# Fitting a minibinder to an oily patch with a polar rim

How do you cover a long strip of oily side chains while satisfying the charges and backbone groups around its edge? That is the problem posed by this mostly helical site on a Pleosporineae protein, the NACHT-NTPase and P-loop NTPases N-terminal domain-containing protein.

Target sequence: MATPWPQQPAWPTPFREHATRLSTYLQDALTCIDRTQSQPVPADLVKIIIHGTLTFILKVQHAPDLSTVCDALSILQTEAKATSDNTARMLDAVKQELKTELKNTTDTVHTIAANVQLNIRAGEEAKTAAKEAAEVARSAMLRWQRGARR

Starting minibinder, 93 residues: GRREELREILREALEVFEEVEEALEEFEPESEEEEEELALILGFVLAVPLLRLLELEGDAPEITEALRDFLRRHRGEFEEAYRRFLRRRRRRR

Here is the predicted structure of the unmutated complex.
């Protein structure tokens, strides 16, 4: 017997109501996970939670480098309910928008060379975590530059 | 494995949201500055379970990388805002 998984809600515009709706969705999802031990968790469930959380963060943070990503993710989630022939085009659009944001971040990273030095001064455990995070960003930047610099 | 990891991530996310809802009931921002600080705190605490979900899914690495970069760039702002929020919440309780 299949337990109905909670459907994607419309995320309310006021952030307080958005937070409550997302909390309710999480409770419902956890209830379903606990009750459906033999059924796989639908991929849509996780994507709905990611979208709801990311749009909430964007709503409260006003972060331009995430708004493009959030818009692209919203488009992809909508397409997941429909036949996915447009998914490849949308993924390419996401990639281009992310490349633009990463390029802007790369320019900032060059002025943040001192921030890497601040991470060196910050102490043991924070240094390791910050170095790993910076390495992911530098990996993306180096991969992009490798194509231009050969 | 993956089901258990997802369950734990969602439980942690729910706990964060319950704390956020509690904070919003107890604390009404009295200025745009306080509202922006609360928003920064809420966004940052929720970004952690979001990052774990994105890492678990693995099919949007560019989004995952952008979120990691966002957290790294704004960590100092978050830590200052959080310390100010704790001082204000304590005074009002």
């Amino acid at each position: 017997m299949a337990t109905p998984w909670p459907q994607q809600p419309a995320w309310p515009t006021p952030f307080r109501e958005h937070a409550t709706r997302l909390s309710t969705y999480l409770q419902d999802a956890l209830t379903c996970i606990d009750r459906t031990q033999s059924q796989p968790v639908p991929a849509d469930l996780v994507k709905i939670i990611i979208h709801g959380t990311l749009t909430f963060i964007l709503k409260v943070q006003h972060a331009p480098d995430l708004s493009t990503v959030c818009d692209a993710l919203s488009i992809l989630q909508t397409e997941a309910k429909a036949t996915s022939d447009n998914t490849a085009r949308m993924l390419d659009a996401v990639k281009q928008e992310l490349k633009t944001e990463l390029k802007n971040t790369t320019d900032t990273v060059h002025t943040i060379a001192a921030n890497v030095q601040l991470n060196i001064r910050a102490g043991e455990e924070a240094k390791t975590a910050a170095k790993e995070a910076a390495e992911v960003a530098r990996s993306a930047m180096l991969r992009w530059q490798r194509g231009a610099r050969r | 494995g993956r089901r258990e990891e997802l369950r734990e991530i969602l439980r942690e996310a729910l706990e964060v949201f319950e704390e956020v809802e509690e904070a919003l009931e107890e604390f009404e921002p009295e200025s745009e500055e306080e509202e922006e600080e609360l928003a920064l705190i809420l966004g940052f605490v929720l970004a952690v379970p979001l990052l774990r979900l994105l890492e678990l899914e693995g099919d949007a690495p560019e989004i995952t990388e952008a979120l990691r970069d966002f957290l790294r760039r704004h960590r100092g702002e978050f830590e200052e805002a959080y310390r100010r929020f704790l001082r204000r919440r304590r005074r009002r309780r």

All structures and binding effects here are computed predictions, not measurements.

Initially, the binder's first two helices lay hydrophobic residues along the strip, while its R3, R7, E57 and D59 meet polar groups on the rim. Each design edits the baseline, meaning the best binder so far, and is compared with it. Residues belong to the binder unless marked as the target's.

## Design 1

What happens with L to Q at position 6, L to M at position 10 and E to S at position 21?

Prediction: It ranks worse, with no reliable placement on the target. In the baseline's first helix, L6 covers target V41 and V46, L10 meets target L30 and I49, and E21 hydrogen-bonds to target T20. Disturbing any of these could matter.

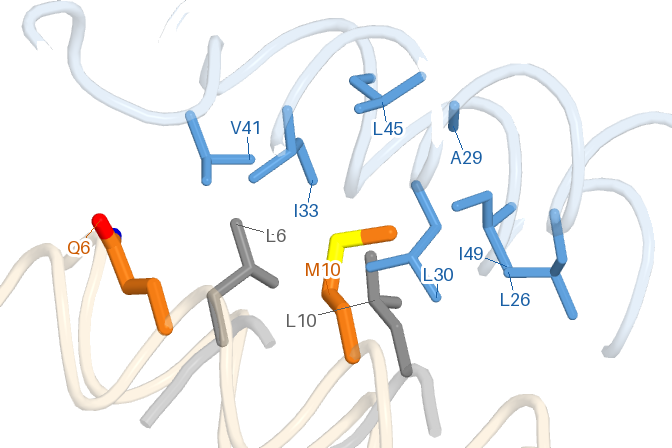
L to Q at position 6 and L to M at position 10 (old gray, new orange), near target L30, V41 and I49 (blue). These views use one predicted model apiece and draw its polar contacts as dashes; the text goes by what most predictions agree on, which may be fewer bonds.

## Design 2

How about R to I at position 3, R to L at position 11 and L to M at position 42?

Prediction: This is a predicted loss. L11 settles against target L30, and M42 against target F15 and F56. However, I3 loses arginine's hydrogen bonds to the backbone of target I33, T36 and Q39, and polar contacts disappear elsewhere. The added packing apparently cannot compensate.

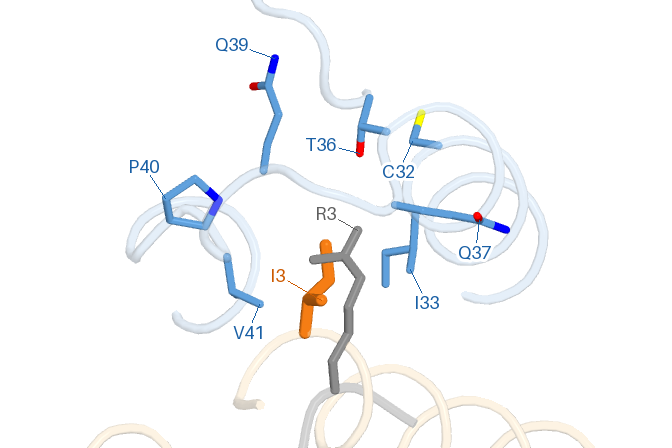
R to I at position 3, beside target I33, T36 and Q39.

## Design 3

What follows from E to L at position 35, E to K at position 62 and L to F at position 67?

Prediction: The design ranks worse. F67 in helix 3 reaches target L66, but the binder shifts and D59 loses its salt bridge to target K47, possibly a poor trade.

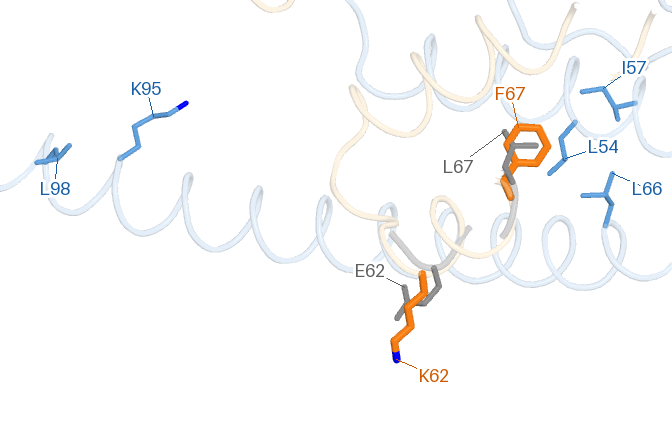
L to F at position 67 and E to K at position 62, with target L54, L66 and K95.

## Design 4

What about L to S at position 6, E to S at position 21 and I to V at position 63?

Prediction: It ranks far worse, and its placement is uncertain. Serine is probably too small and polar to replace L6 against target V41 and V46, although E21's hydrogen bond is also at stake.

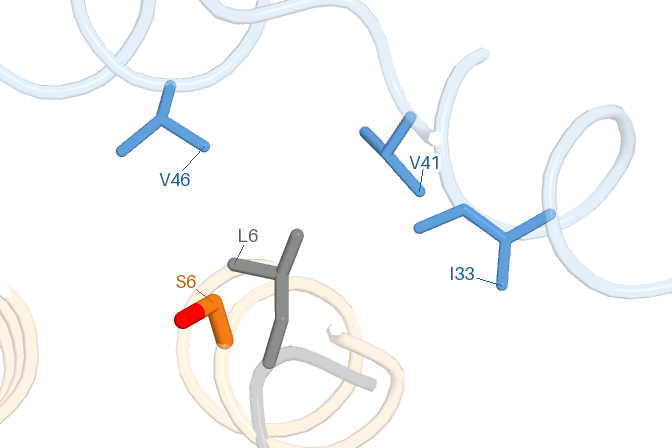
L to S at position 6, overlaid on the baseline pose near target V41 and V46.

## Design 5

How do L to I at position 14 and A to S at position 60 fare?

Prediction: The pair ranks better and joins the baseline. I14 keeps leucine's contacts with target L26, Q27 and L30 but leaves target S23, while S60, in a loop, has no stable partner. The benefit may come from a shift that brings L6, R7 and P29 against target I33, L30 and R16, respectively.

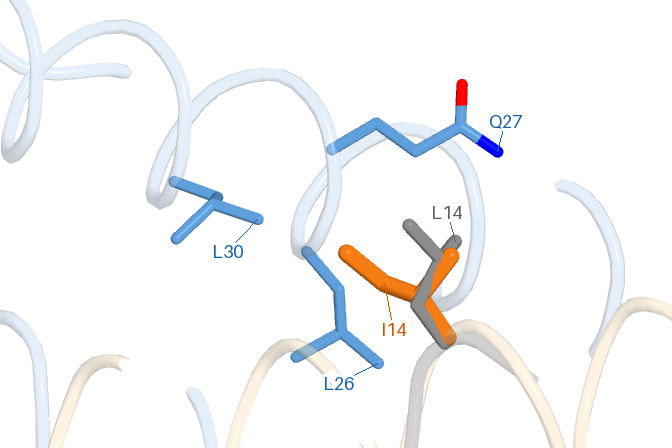
L to I at position 14 near target L26, Q27 and L30, with the old binder overlaid on the new pose.

## Design 6

What comes of P to R at position 29, E to L at position 35 and E to R at position 57?

Prediction: A large predicted loss follows, with no dependable pose. Baseline E35 and E57 form salt bridges with target R16 and K47, and P29 also touches target R16. Removing both acids while adding arginines plausibly turns attraction into repulsion.

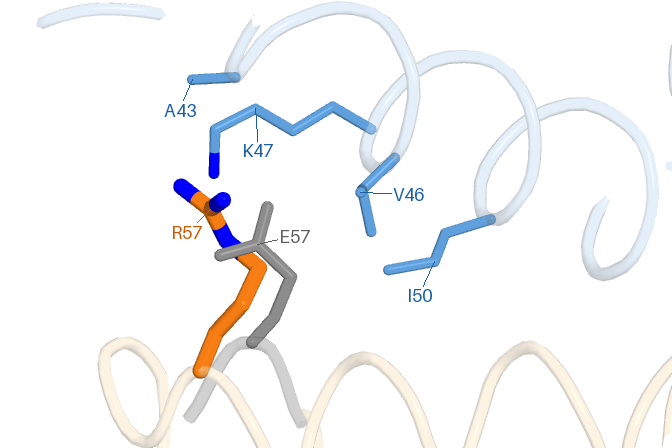
E to R at position 57, overlaid on the baseline pose near target K47 and I50.

## Design 7

What about L to F at position 24, E to P at position 28 and D to E at position 59?

Prediction: This is a predicted gain, and all three edits carry forward. F24 rests against target R16, which leucine only grazed, and an aromatic ring can suit arginine's flat, charged end. E59 preserves the salt bridge to target K47. P28 has no lasting target contact but might stiffen its loop. The individual contributions are unresolved.

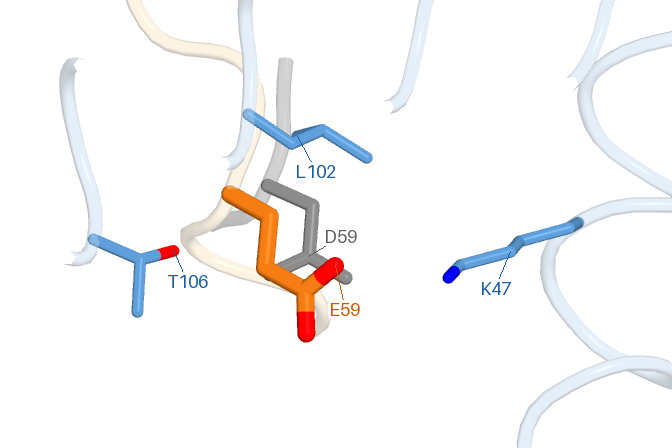
D to E at position 59 near target K47, with the old binder overlaid on the new pose.

## Design 8

What happens with R to L at position 3, R to S at position 7 and L to Q at position 50?

Prediction: It ranks far worse and cannot be placed reliably. The edits remove the groups behind R3's hydrogen bonds and R7's salt bridge to target D34. They also put a polar amide where L50 meets target I50, T53 and L54, so rim and center probably both suffer.

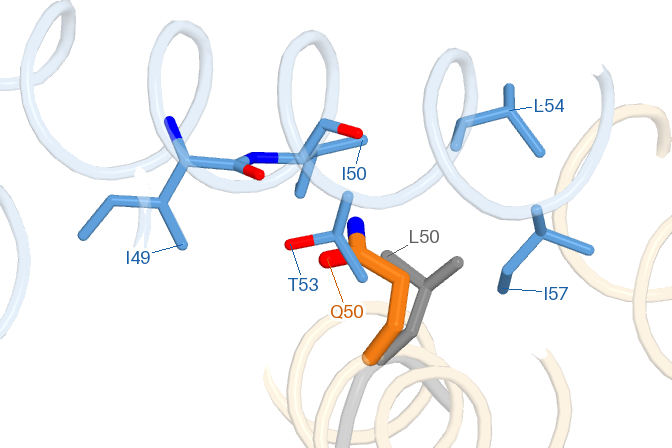
L to Q at position 50, overlaid on the baseline pose near target I50, T53 and L54.

## Design 9

How about E to R at position 36, L to A at position 50 and E to A at position 77?

Prediction: The combination ranks worse and sits differently. A50 retains target T53 but no longer reaches target I50 or L54. Neither other position steadily contacts the target, making lost packing the likeliest cause.

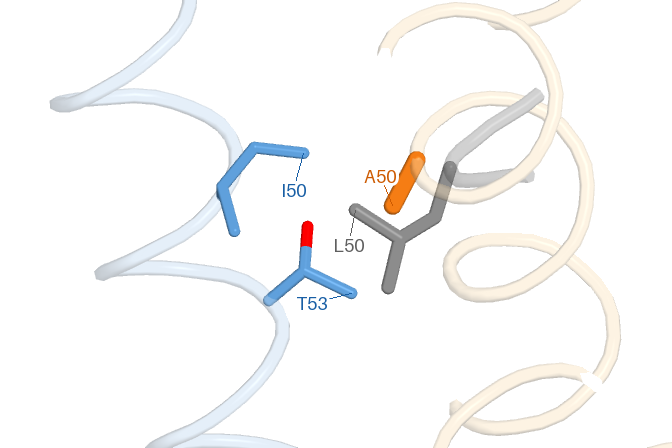
L to A at position 50 near target I50 and T53, with the old binder overlaid on the new pose.

## Design 10

What follows from L to I at position 6, F to I at position 17 and E to P at position 32?

Prediction: It ranks better and becomes the baseline. In a different pose, I6 keeps only target V41, and I17 keeps target L22 and S23 while leaving target A19 and L26. These contacts do not explain the gain. P32, without a target partner, might stabilize the start of helix 2.

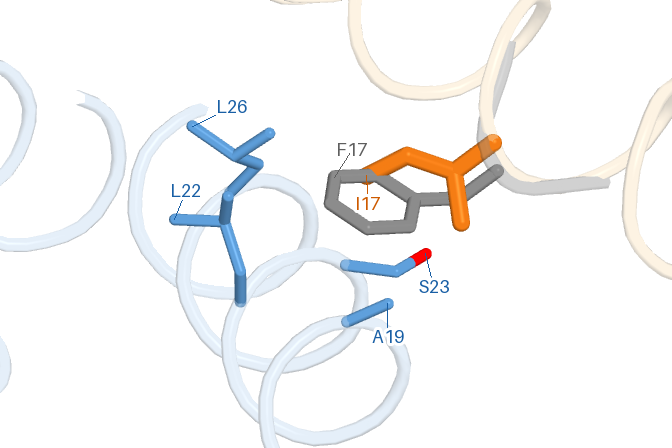
F to I at position 17 near target L22 and S23, with the old binder overlaid on the new pose.

## Design 11

How do L to Y at position 40 and H to Q at position 74 fare?

Prediction: They rank about level, so the baseline stays. Y40 meets target Q61, where leucine only brushed target V60, and Q74 stays off the interface. E35 loses its salt bridge to target R16, perhaps offsetting the new packing.

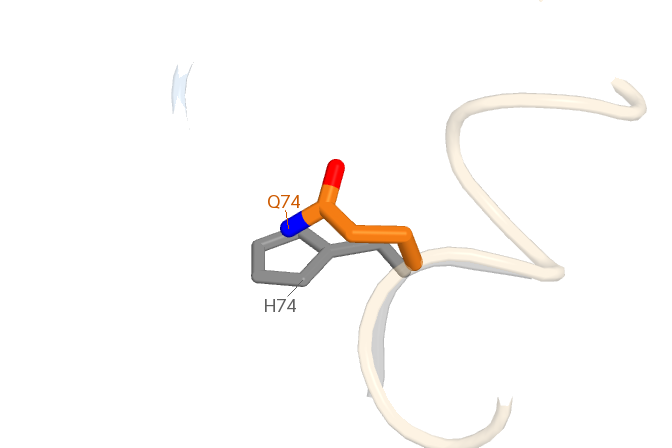
H to Q at position 74, with the old binder overlaid on the new pose and no target residue nearby.

## Design 12

What about E to M at position 26 and R to H at position 93?

Prediction: The ranking is essentially unchanged, and neither edit is kept. Neither position engages the target steadily before or after, though a shift separates E35 from target R16 and I63 from target L54.

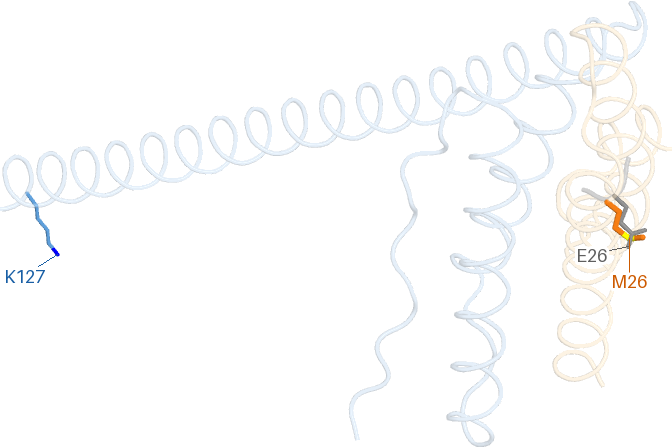
E to M at position 26, with target K127.

## Design 13

What comes of E to R at position 36, G to K at position 43 and I to V at position 63?

Prediction: The predicted loss is large, leaving no trustworthy pose. Baseline G43 lies just within reach of target F56 and I57, where a long, charged lysine probably fits poorly. Shortening I63, which touches target L54, may contribute.

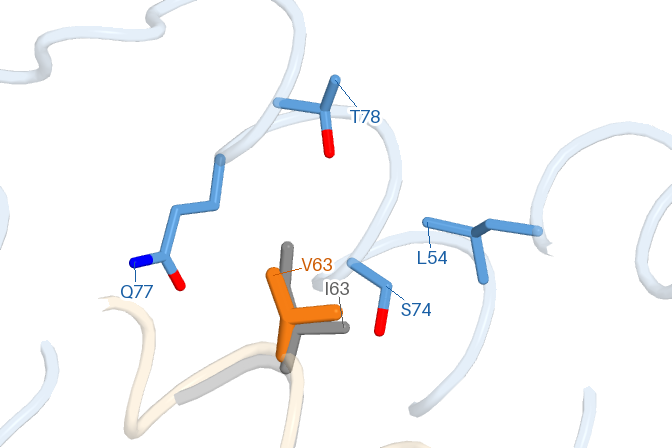
I to V at position 63, overlaid on the baseline pose near target L54.

## Design 14

What happens with R to E at position 3, I to V at position 63 and L to R at position 86?

Prediction: It ranks far worse, with its position unresolved. Glutamate cannot donate hydrogen bonds to the target backbone as R3 does. That is a plausible cause, although trimming I63 or charging the noncontacting position 86 could also matter.

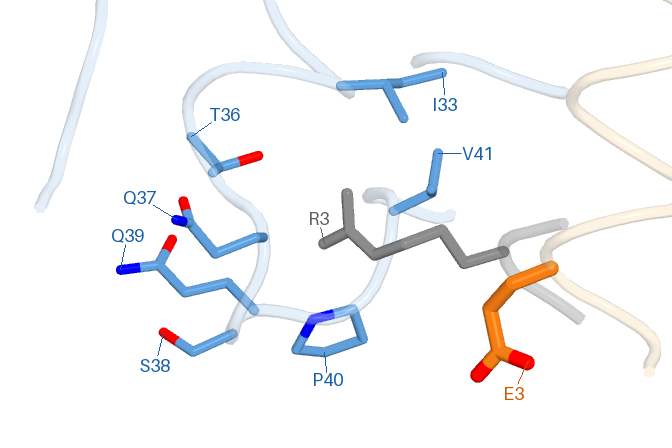
R to E at position 3, overlaid on the baseline pose near target I33, T36 and Q39.

## Design 15

How about L to I at position 38, L to N at position 46 and L to F at position 71?

Prediction: The result is a large predicted loss. I38 only skims target F15 and R16, which leucine covered, and N46 sets a polar amide against target F56. F71 gains target I57, but E21 and E35 lose polar contacts. Helix 2 seems a poorer match for this aromatic patch.

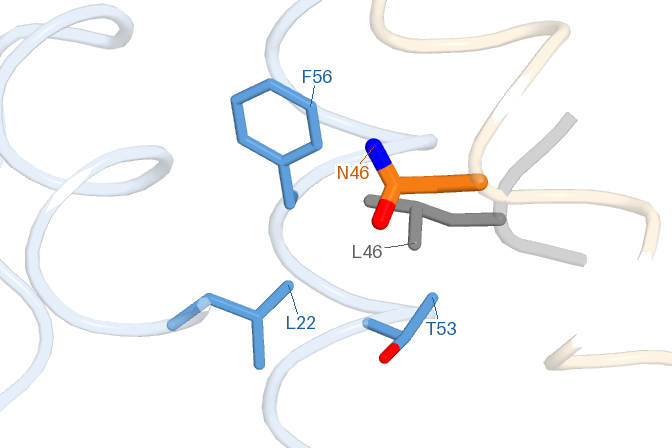
L to N at position 46, beside target L22, T53 and F56.

## Design 16

What follows from F to L at position 27, A to K at position 39 and R to G at position 75?

Prediction: This design ranks far worse and adopts another pose. K39 meets target F15 and V60 as alanine did, but its bulk and charge probably suit them less. The other edits lack stable target contacts, though glycine could weaken helix 3.

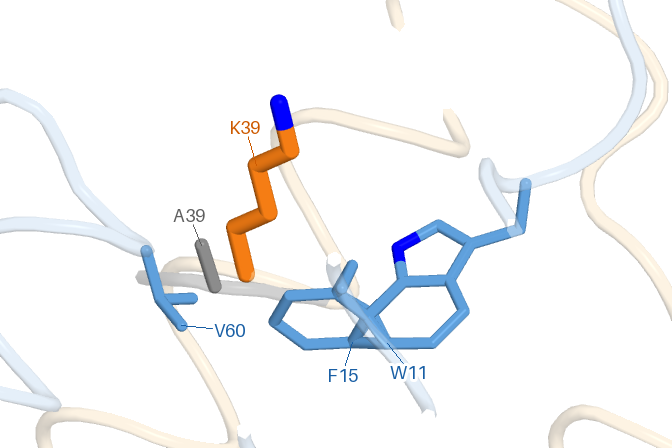
A to K at position 39, beside target W11, F15 and V60.

## Design 17

What about R to E at position 3, I to L at position 14 and L to T at position 38?

Prediction: It ranks far worse, and no convincing pose emerges. R3's hydrogen-bond donors vanish again, while threonine offers target F15 and R16 less surface than L38. Either could hurt, as could restoring leucine beside target L26 and Q27.

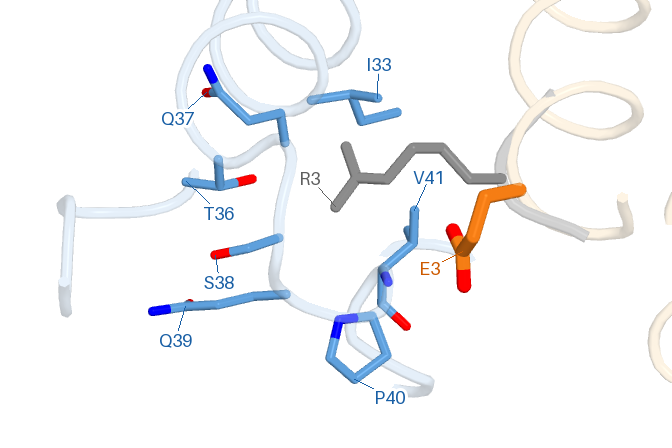
R to E at position 3, overlaid on the baseline pose beside target I33, T36, Q37 and Q39.

## What this target wants

Design 10 is the best overall, combining its edits with those of designs 5 and 7. It ranks far better than the start and has a confidently predicted interface.

Final sequence: GRREEIREILREAIEVIEEVEEAFEEFPPESPEEEEELALILGFVLAVPLLRLLELEGESPEITEALRDFLRRHRGEFEEAYRRFLRRRRRRR

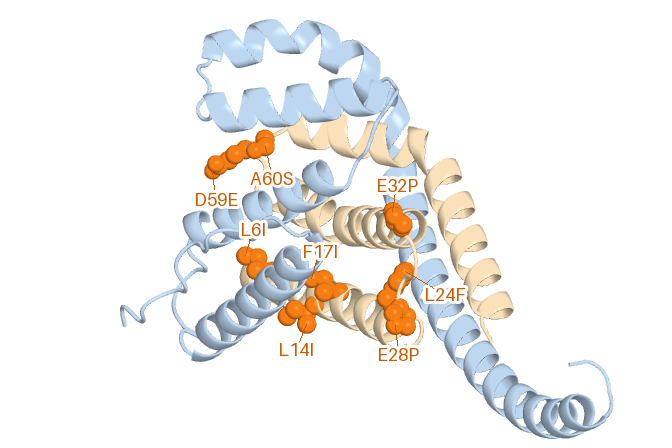
The final complex, with the target pale blue, the binder pale orange and side chains changed from the start as orange spheres.

Because the edits come in groups, lessons about single positions are inferences. Along the oily strip, the predictions favor aliphatic side chains: I6, L10, I14 and I17 on helix 1, and L38, L46 and L50 on helix 2, with small residues at positions 39 and 43.

At the rim, they favor R3 donating hydrogen bonds to the target backbone, R7 pairing with target D34, and acids at positions 35 and 59 facing target R16 and K47. They disfavor replacing R3, adding positive charge near those basic target residues, and putting polar side chains in the hydrophobic face.